Scientist: The target is a bacterial protein with a ParE-like toxin domain. Where does our antibody Fv sit on it?

Colleague: Across a group of strands and the neighbouring helices, including a stretch near the N-terminus. All structures and binding effects here are model predictions, not experimental findings.

Scientist: Here is the target sequence: MKIARTRSFKKEYEKLEVMMRDAVDKKLILLLKNSRHPSLRFKKVKGHAGIWEISITMHYRLLLLIEDNCYTMLRIGTHDILNKI

And the starting Fv, our first parent: VH: QVQLVQSGAEVKKPGSSVKVSCKASGGKNIVYDIGWVRQAPGQGLEWVGSVDFFDGTPNYARKFQGRVTITADKSSNIAYMELTSLRFEDTAVYYCARDDGVYDYIGGPDDDISYHVWGQGTTVTVSS VL: QSALTQPPSASGSPGQSVTISCTGTYNEGDGYTVGSWYQQHAGKVPKLMIFEVSKRSSGVPDRFSGSKSGNTASLTVSGLQAEDEADYYCSSYSDKLDTDVFGGGTKLTVL

Numbering runs sequentially along each chain. HC and LC mark the antibody's heavy and light chains, and other residues are the target's. Would HC D111N with LC D95Y be expected to raise or lower binding?

Colleague: Lower it sharply, most likely. In the parent, HC D111 in CDR-H3 forms a salt bridge with R5, and LC D95 in CDR-L3 forms one with K10. Both charges go, and the candidate has no reliable pose. Either replacement could be responsible.

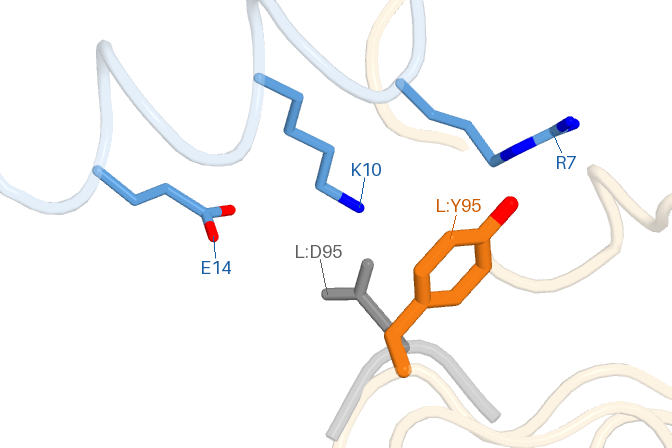
LC D95Y overlaid on the parent's pose near R7, K10 and E14, with the old side chain gray, the new one orange and target residues blue. Dashes in these pictures mark polar contacts in a single prediction; the text goes by what most predictions agree on, which may be fewer bonds.

Scientist: What happens when the binder carries HC D33K and LC D98T?

Colleague: Binding probably deteriorates badly. HC D33 in CDR-H1 pairs with R7, and LC D98 in CDR-L3 with K11. Lysine could repel the arginine and threonine cannot form a salt bridge, which together may explain why no convincing pose emerges.

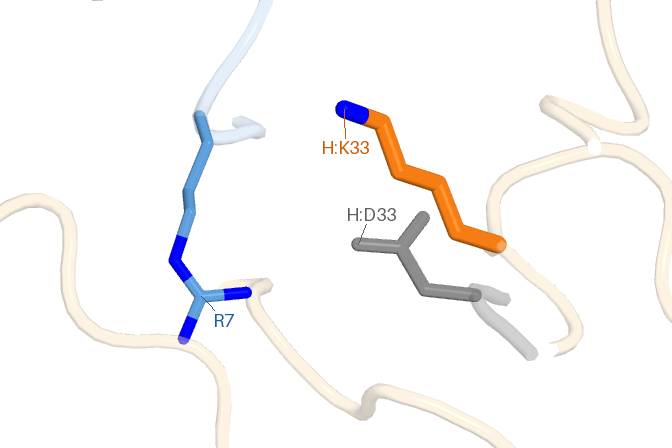
HC D33K beside target R7.

Scientist: Does HC F54Y with HC D55P weaken predicted binding?

Colleague: Yes, it does. In CDR-H2, tyrosine keeps phenylalanine's packing on I51, L74 and I85 but loses R75, while proline only rests against R75 where aspartate formed a salt bridge. The pose shifts, adding hydrogen bonds around R7, S8 and K11 but breaking HC D99's salt bridge with R7.

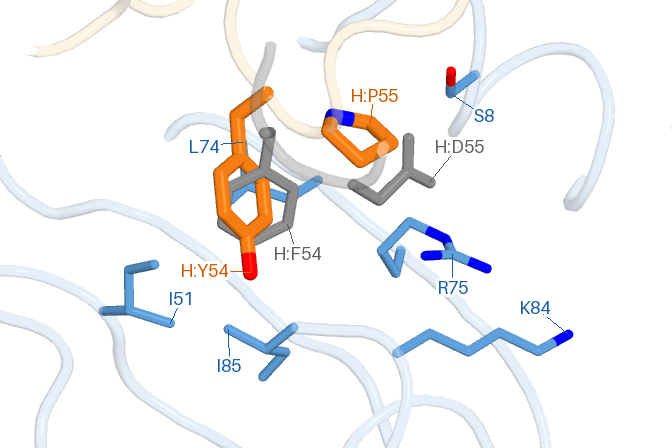
HC F54Y and HC D55P among target S8, I51, L74, R75, K84 and I85.

Scientist: Which way does HC Y105F shift predicted affinity?

Colleague: Neither way; it likely stays about the same. This CDR-H3 ring still lies against I3, R5, F9 and L28, trading M73 for A4, Y13 and a backbone hydrogen bond with I3. The hydroxyl seems dispensable on this largely hydrophobic patch. The parent stays.

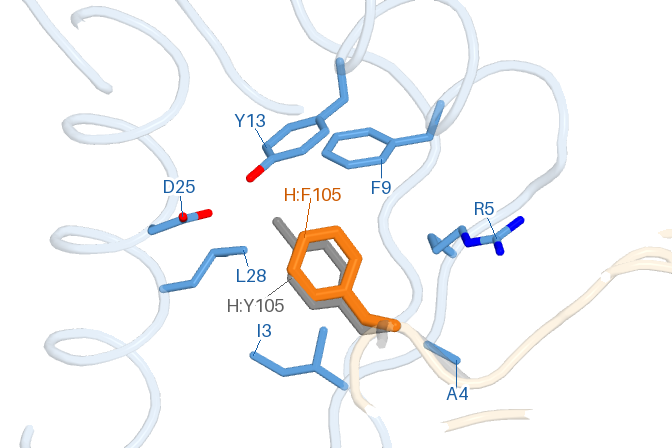
HC Y105F with target I3, A4, R5, F9, Y13, D25 and L28.

Scientist: Should we expect HC I113Y to raise or lower binding?

Colleague: Lower it, most likely. The CDR-H3 isoleucine only grazes R7, and tyrosine yields no dependable pose, so the contacts cannot say why.

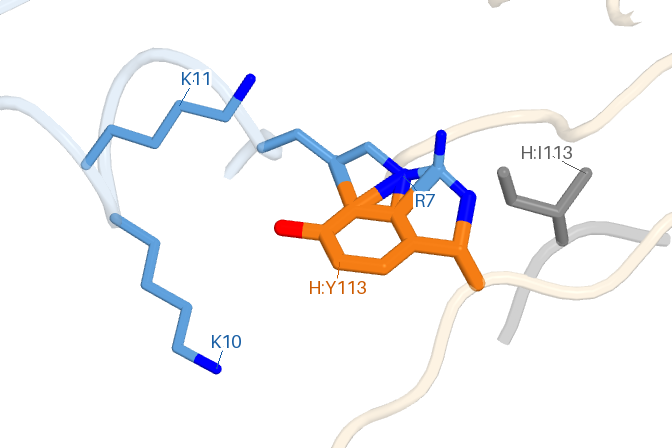
HC I113Y near target R7, K10 and K11.

Scientist: What happens to binding with HC F54Q?

Colleague: It probably deteriorates steeply, and the pose becomes uncertain. Phenylalanine covers I51, L74, R75 and I85, a mostly nonpolar surface that presumably suits a ring better than a flexible, polar amide.

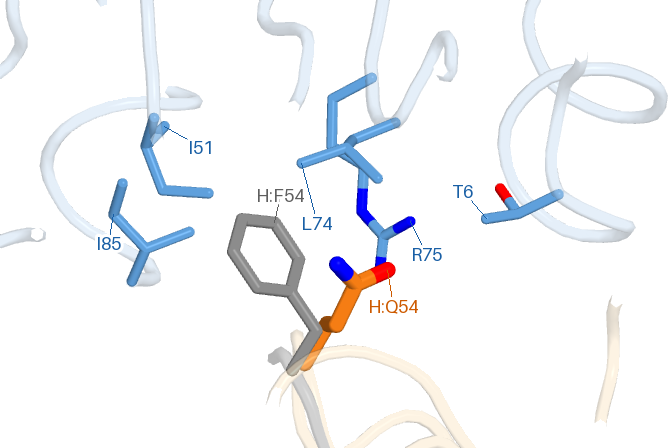
HC F54Q overlaid on the parent's pose, with target T6, I51, L74, R75 and I85.

Scientist: Is HC I113W predicted to weaken binding?

Colleague: Yes. As with tyrosine, no trustworthy pose appears. A bulky ring may fit poorly where isoleucine brushes R7.

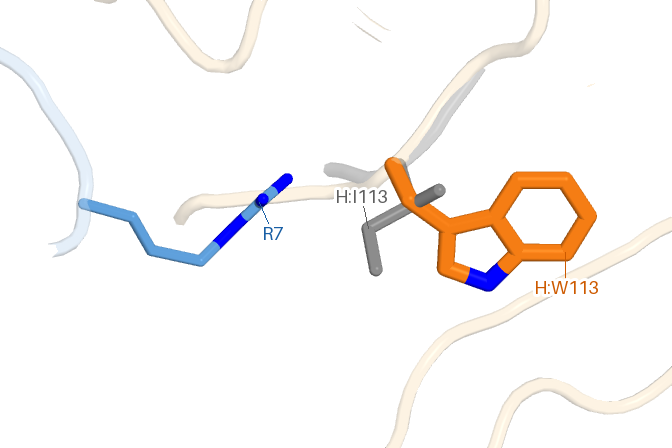
HC I113W beside target R7.

Scientist: Predict the direction in which HC D52E shifts affinity.

Colleague: Upward; affinity likely rises. The CDR-H2 aspartate hardly reaches S8, whereas glutamate, one carbon longer, hydrogen-bonds to its side chain and backbone. HC N59 also gains a hydrogen bond to K11, although HC D33 and HC D99 lose their salt bridges to R7. The extra reach seems to outweigh that, and this candidate becomes the parent.

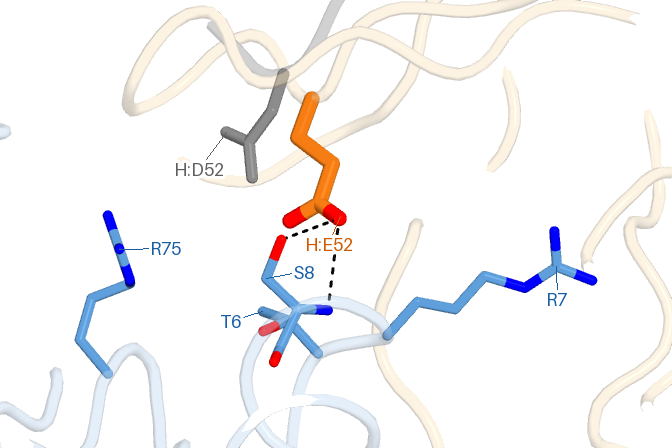
HC D52E with target T6, R7, S8 and R75.

Scientist: Relative to this new parent, would HC G101A with LC D98S be expected to raise or lower binding?

Colleague: Lower it, most likely. Like the glycine in CDR-H3, alanine only skims the target around R5 and T6. Serine gives up the packing and salt bridge with K11. The lost R7 salt bridges return, but HC E52 lets go of the S8 backbone. Losing the K11 pairing is a plausible cause, though it isn't isolated.

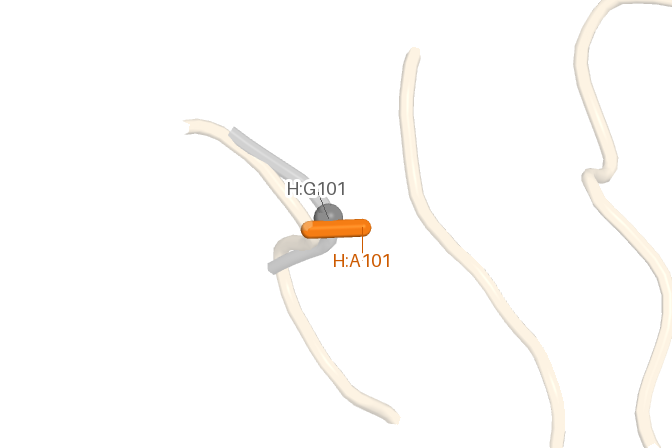
HC G101A, with no target residue close enough to be drawn.

Scientist: What happens when the binder carries HC G101Q?

Colleague: Binding probably deteriorates greatly. Glutamine packs against T6 and those R7 salt bridges again return, but HC E52's bond to the S8 backbone, HC N59's to K11 and HC I30's contact with L65 disappear. The long side chain may disturb the fit, though the contacts don't explain so large a drop.

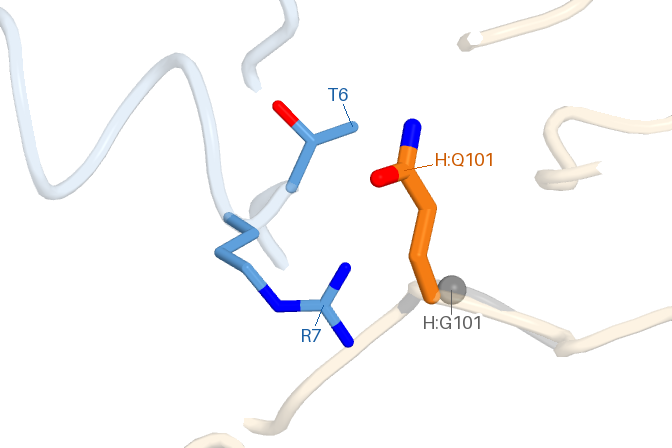
HC G101Q beside target T6 and R7.

Scientist: Does HC V102L weaken binding in the predictions?

Colleague: Yes, it does. Both residues pack on T72 from CDR-H3, so the larger leucine finds no new partner, and a backbone hydrogen bond between HC D111 and R7 is lost. Perhaps valine holds the loop in a better shape.

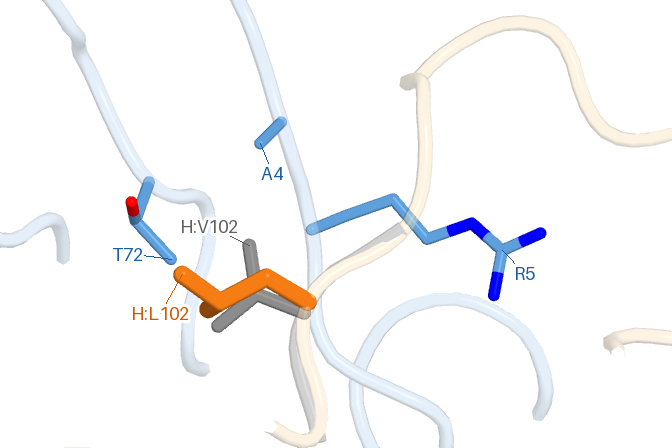
HC V102L with target A4, R5 and T72.

Scientist: In which direction do HC I30R and HC E52D shift predicted affinity?

Colleague: Downward; it likely drops. In CDR-H1, arginine leaves isoleucine's hydrophobic partners, I51 and L65, to pack on A49 and hydrogen-bond to its backbone. Aspartate again falls short of bonding to S8. That reverses an earlier gain, so the arginine's own effect is unclear.

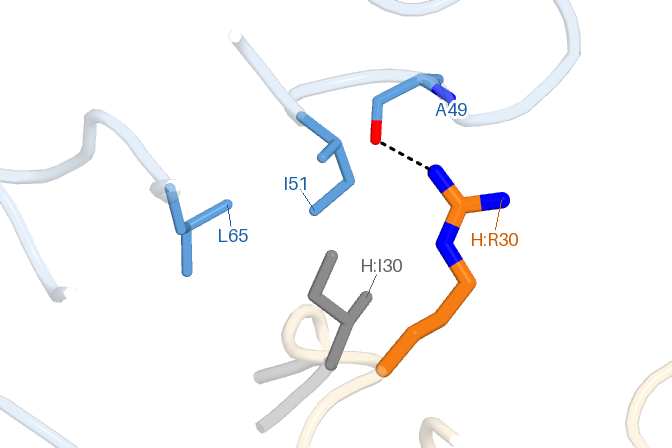
HC I30R near target A49, I51 and L65.

Scientist: Would you expect HC I113E to raise or lower binding?

Colleague: Lower it considerably, most likely. In this parent, isoleucine packs against R7. An acid might seem a natural partner for arginine, yet no credible pose results. With HC D111 and HC D112 adjacent, the loop may need a compact nonpolar residue more than another negative charge.

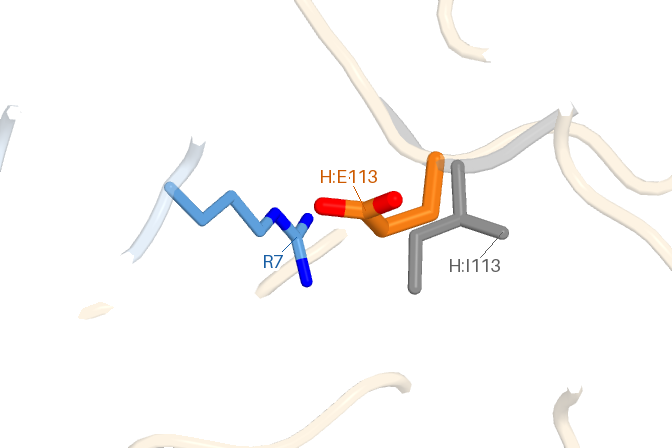
HC I113E overlaid on the parent's pose beside target R7.

Scientist: What happens with LC D95Y alone?

Colleague: Binding probably stays level. The salt bridge with K10 gives way to packing on E14, apparently an even trade, and the parent is unchanged. This hints that HC D111N caused the first candidate's drop, although the parent was different then.

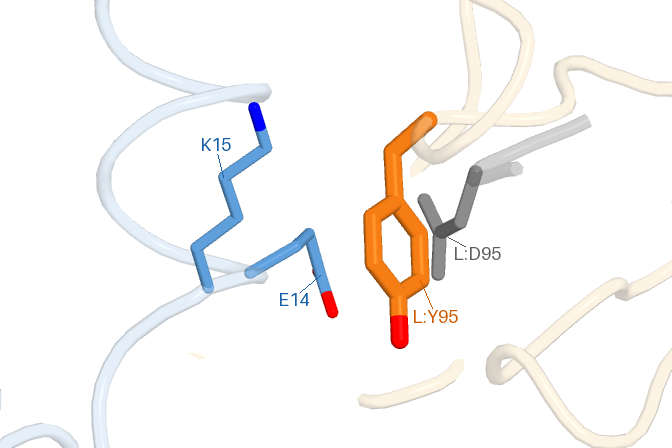
LC D95Y near target E14 and K15, with the parent overlaid on the new pose.

Scientist: Is HC V31I with HC I113V expected to weaken binding?

Colleague: Yes. At position 31 in CDR-H1, isoleucine keeps L74 but loses L65. At 113, the shorter valine only just reaches R7. Packing thins in both places, and either could matter.

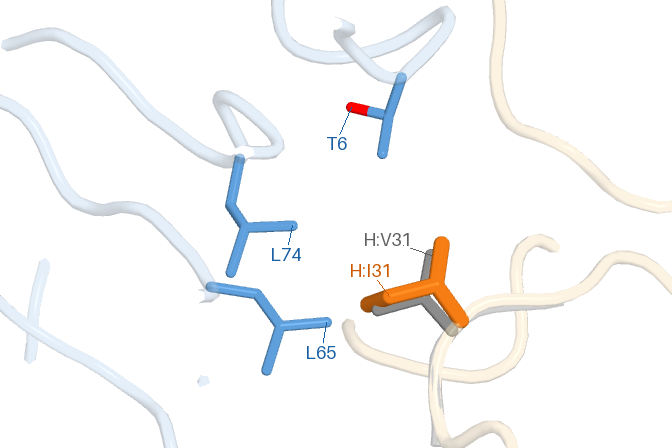
HC V31I with target T6, L65 and L74.

Scientist: Predict how HC G101N with HC Y105F shifts affinity.

Colleague: Upward; affinity likely rises. Where glycine made little contact, asparagine packs on T6 and R7 and hydrogen-bonds to the R7 backbone, which neither alanine nor glutamine did. Phenylalanine loses M73 and tyrosine's hydrogen bond to D25 but picks up Y13. HC D33 and HC D99 regain R7, while HC E52 loses the S8 backbone. HC Y105F made little difference on the earlier parent, so asparagine is the likelier contributor, but it never appears alone. Both replacements enter the parent.

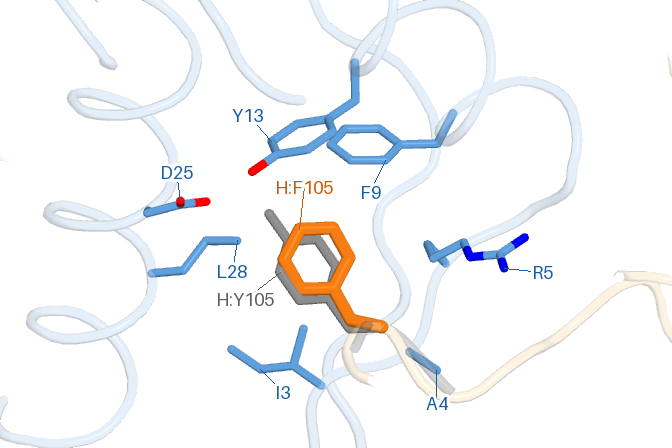
HC Y105F among target I3, A4, R5, F9, Y13, D25 and L28.

Scientist: Would HC I106W be expected to raise or lower binding?

Colleague: Raise it, most likely. This CDR-H3 isoleucine has no consistent target contact, and tryptophan only lightly touches I3 and D25. Elsewhere, LC D95 exchanges a backbone hydrogen bond with K11 for a salt bridge with K10. These small changes don't clearly explain the gain, but the replacement is kept.

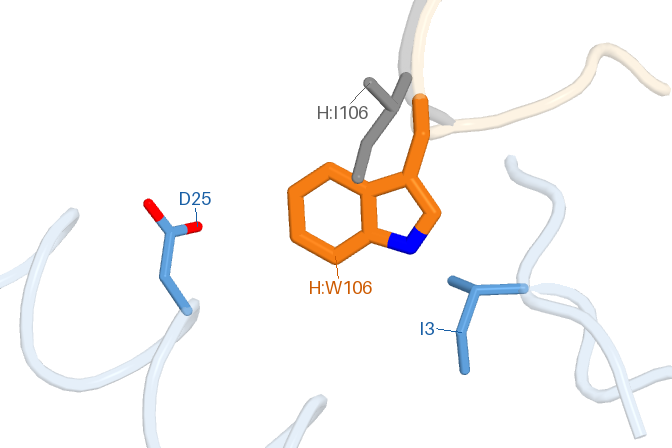
HC I106W near target I3 and D25.

Scientist: Which design comes out best overall?

Colleague: That last candidate, carrying HC D52E, HC G101N, HC Y105F and HC I106W. It is predicted to bind far better than the starting Fv, with a confidently modelled interface.

Its sequence is: VH: QVQLVQSGAEVKKPGSSVKVSCKASGGKNIVYDIGWVRQAPGQGLEWVGSVEFFDGTPNYARKFQGRVTITADKSSNIAYMELTSLRFEDTAVYYCARDDNVYDFWGGPDDDISYHVWGQGTTVTVSS VL: QSALTQPPSASGSPGQSVTISCTGTYNEGDGYTVGSWYQQHAGKVPKLMIFEVSKRSSGVPDRFSGSKSGNTASLTVSGLQAEDEADYYCSSYSDKLDTDVFGGGTKLTVL

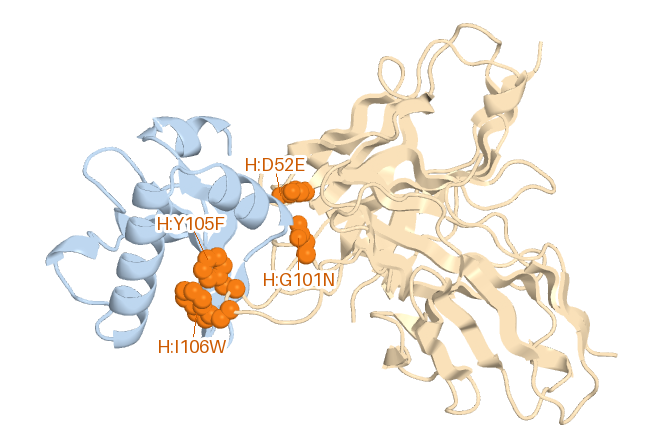
The final complex, with the target pale blue, the binder pale orange and side chains that differ from the start as orange spheres.

Scientist: So what does this target want from a binder?

Colleague: The predictions favor acids facing its basic residues: HC D33 and HC D99 at R7, HC D111 at R5, HC D55 at R75 and LC D98 at K11. LC D95, at K10, is more tolerant. CDR-H3 lies along the N-terminal strand, with HC Y103 and HC F105 making backbone hydrogen bonds to R5 and I3.

They also favor rings on the hydrophobic patches, HC F54 on I51, L74 and I85, and phenylalanine or tyrosine at HC 105 against I3 and L28, with tryptophan next door. Polar side chains need the right length: glutamate at HC 52 to reach S8, and apparently asparagine at HC 101 for the R7 backbone.

Avoid glutamine at HC 54 or HC 101, leucine in place of HC V102, and large rings or an acid in place of HC I113. Be wary, too, of removing several acids at once, and don't judge by salt bridges alone, since candidates can regain them and still be predicted to bind more weakly.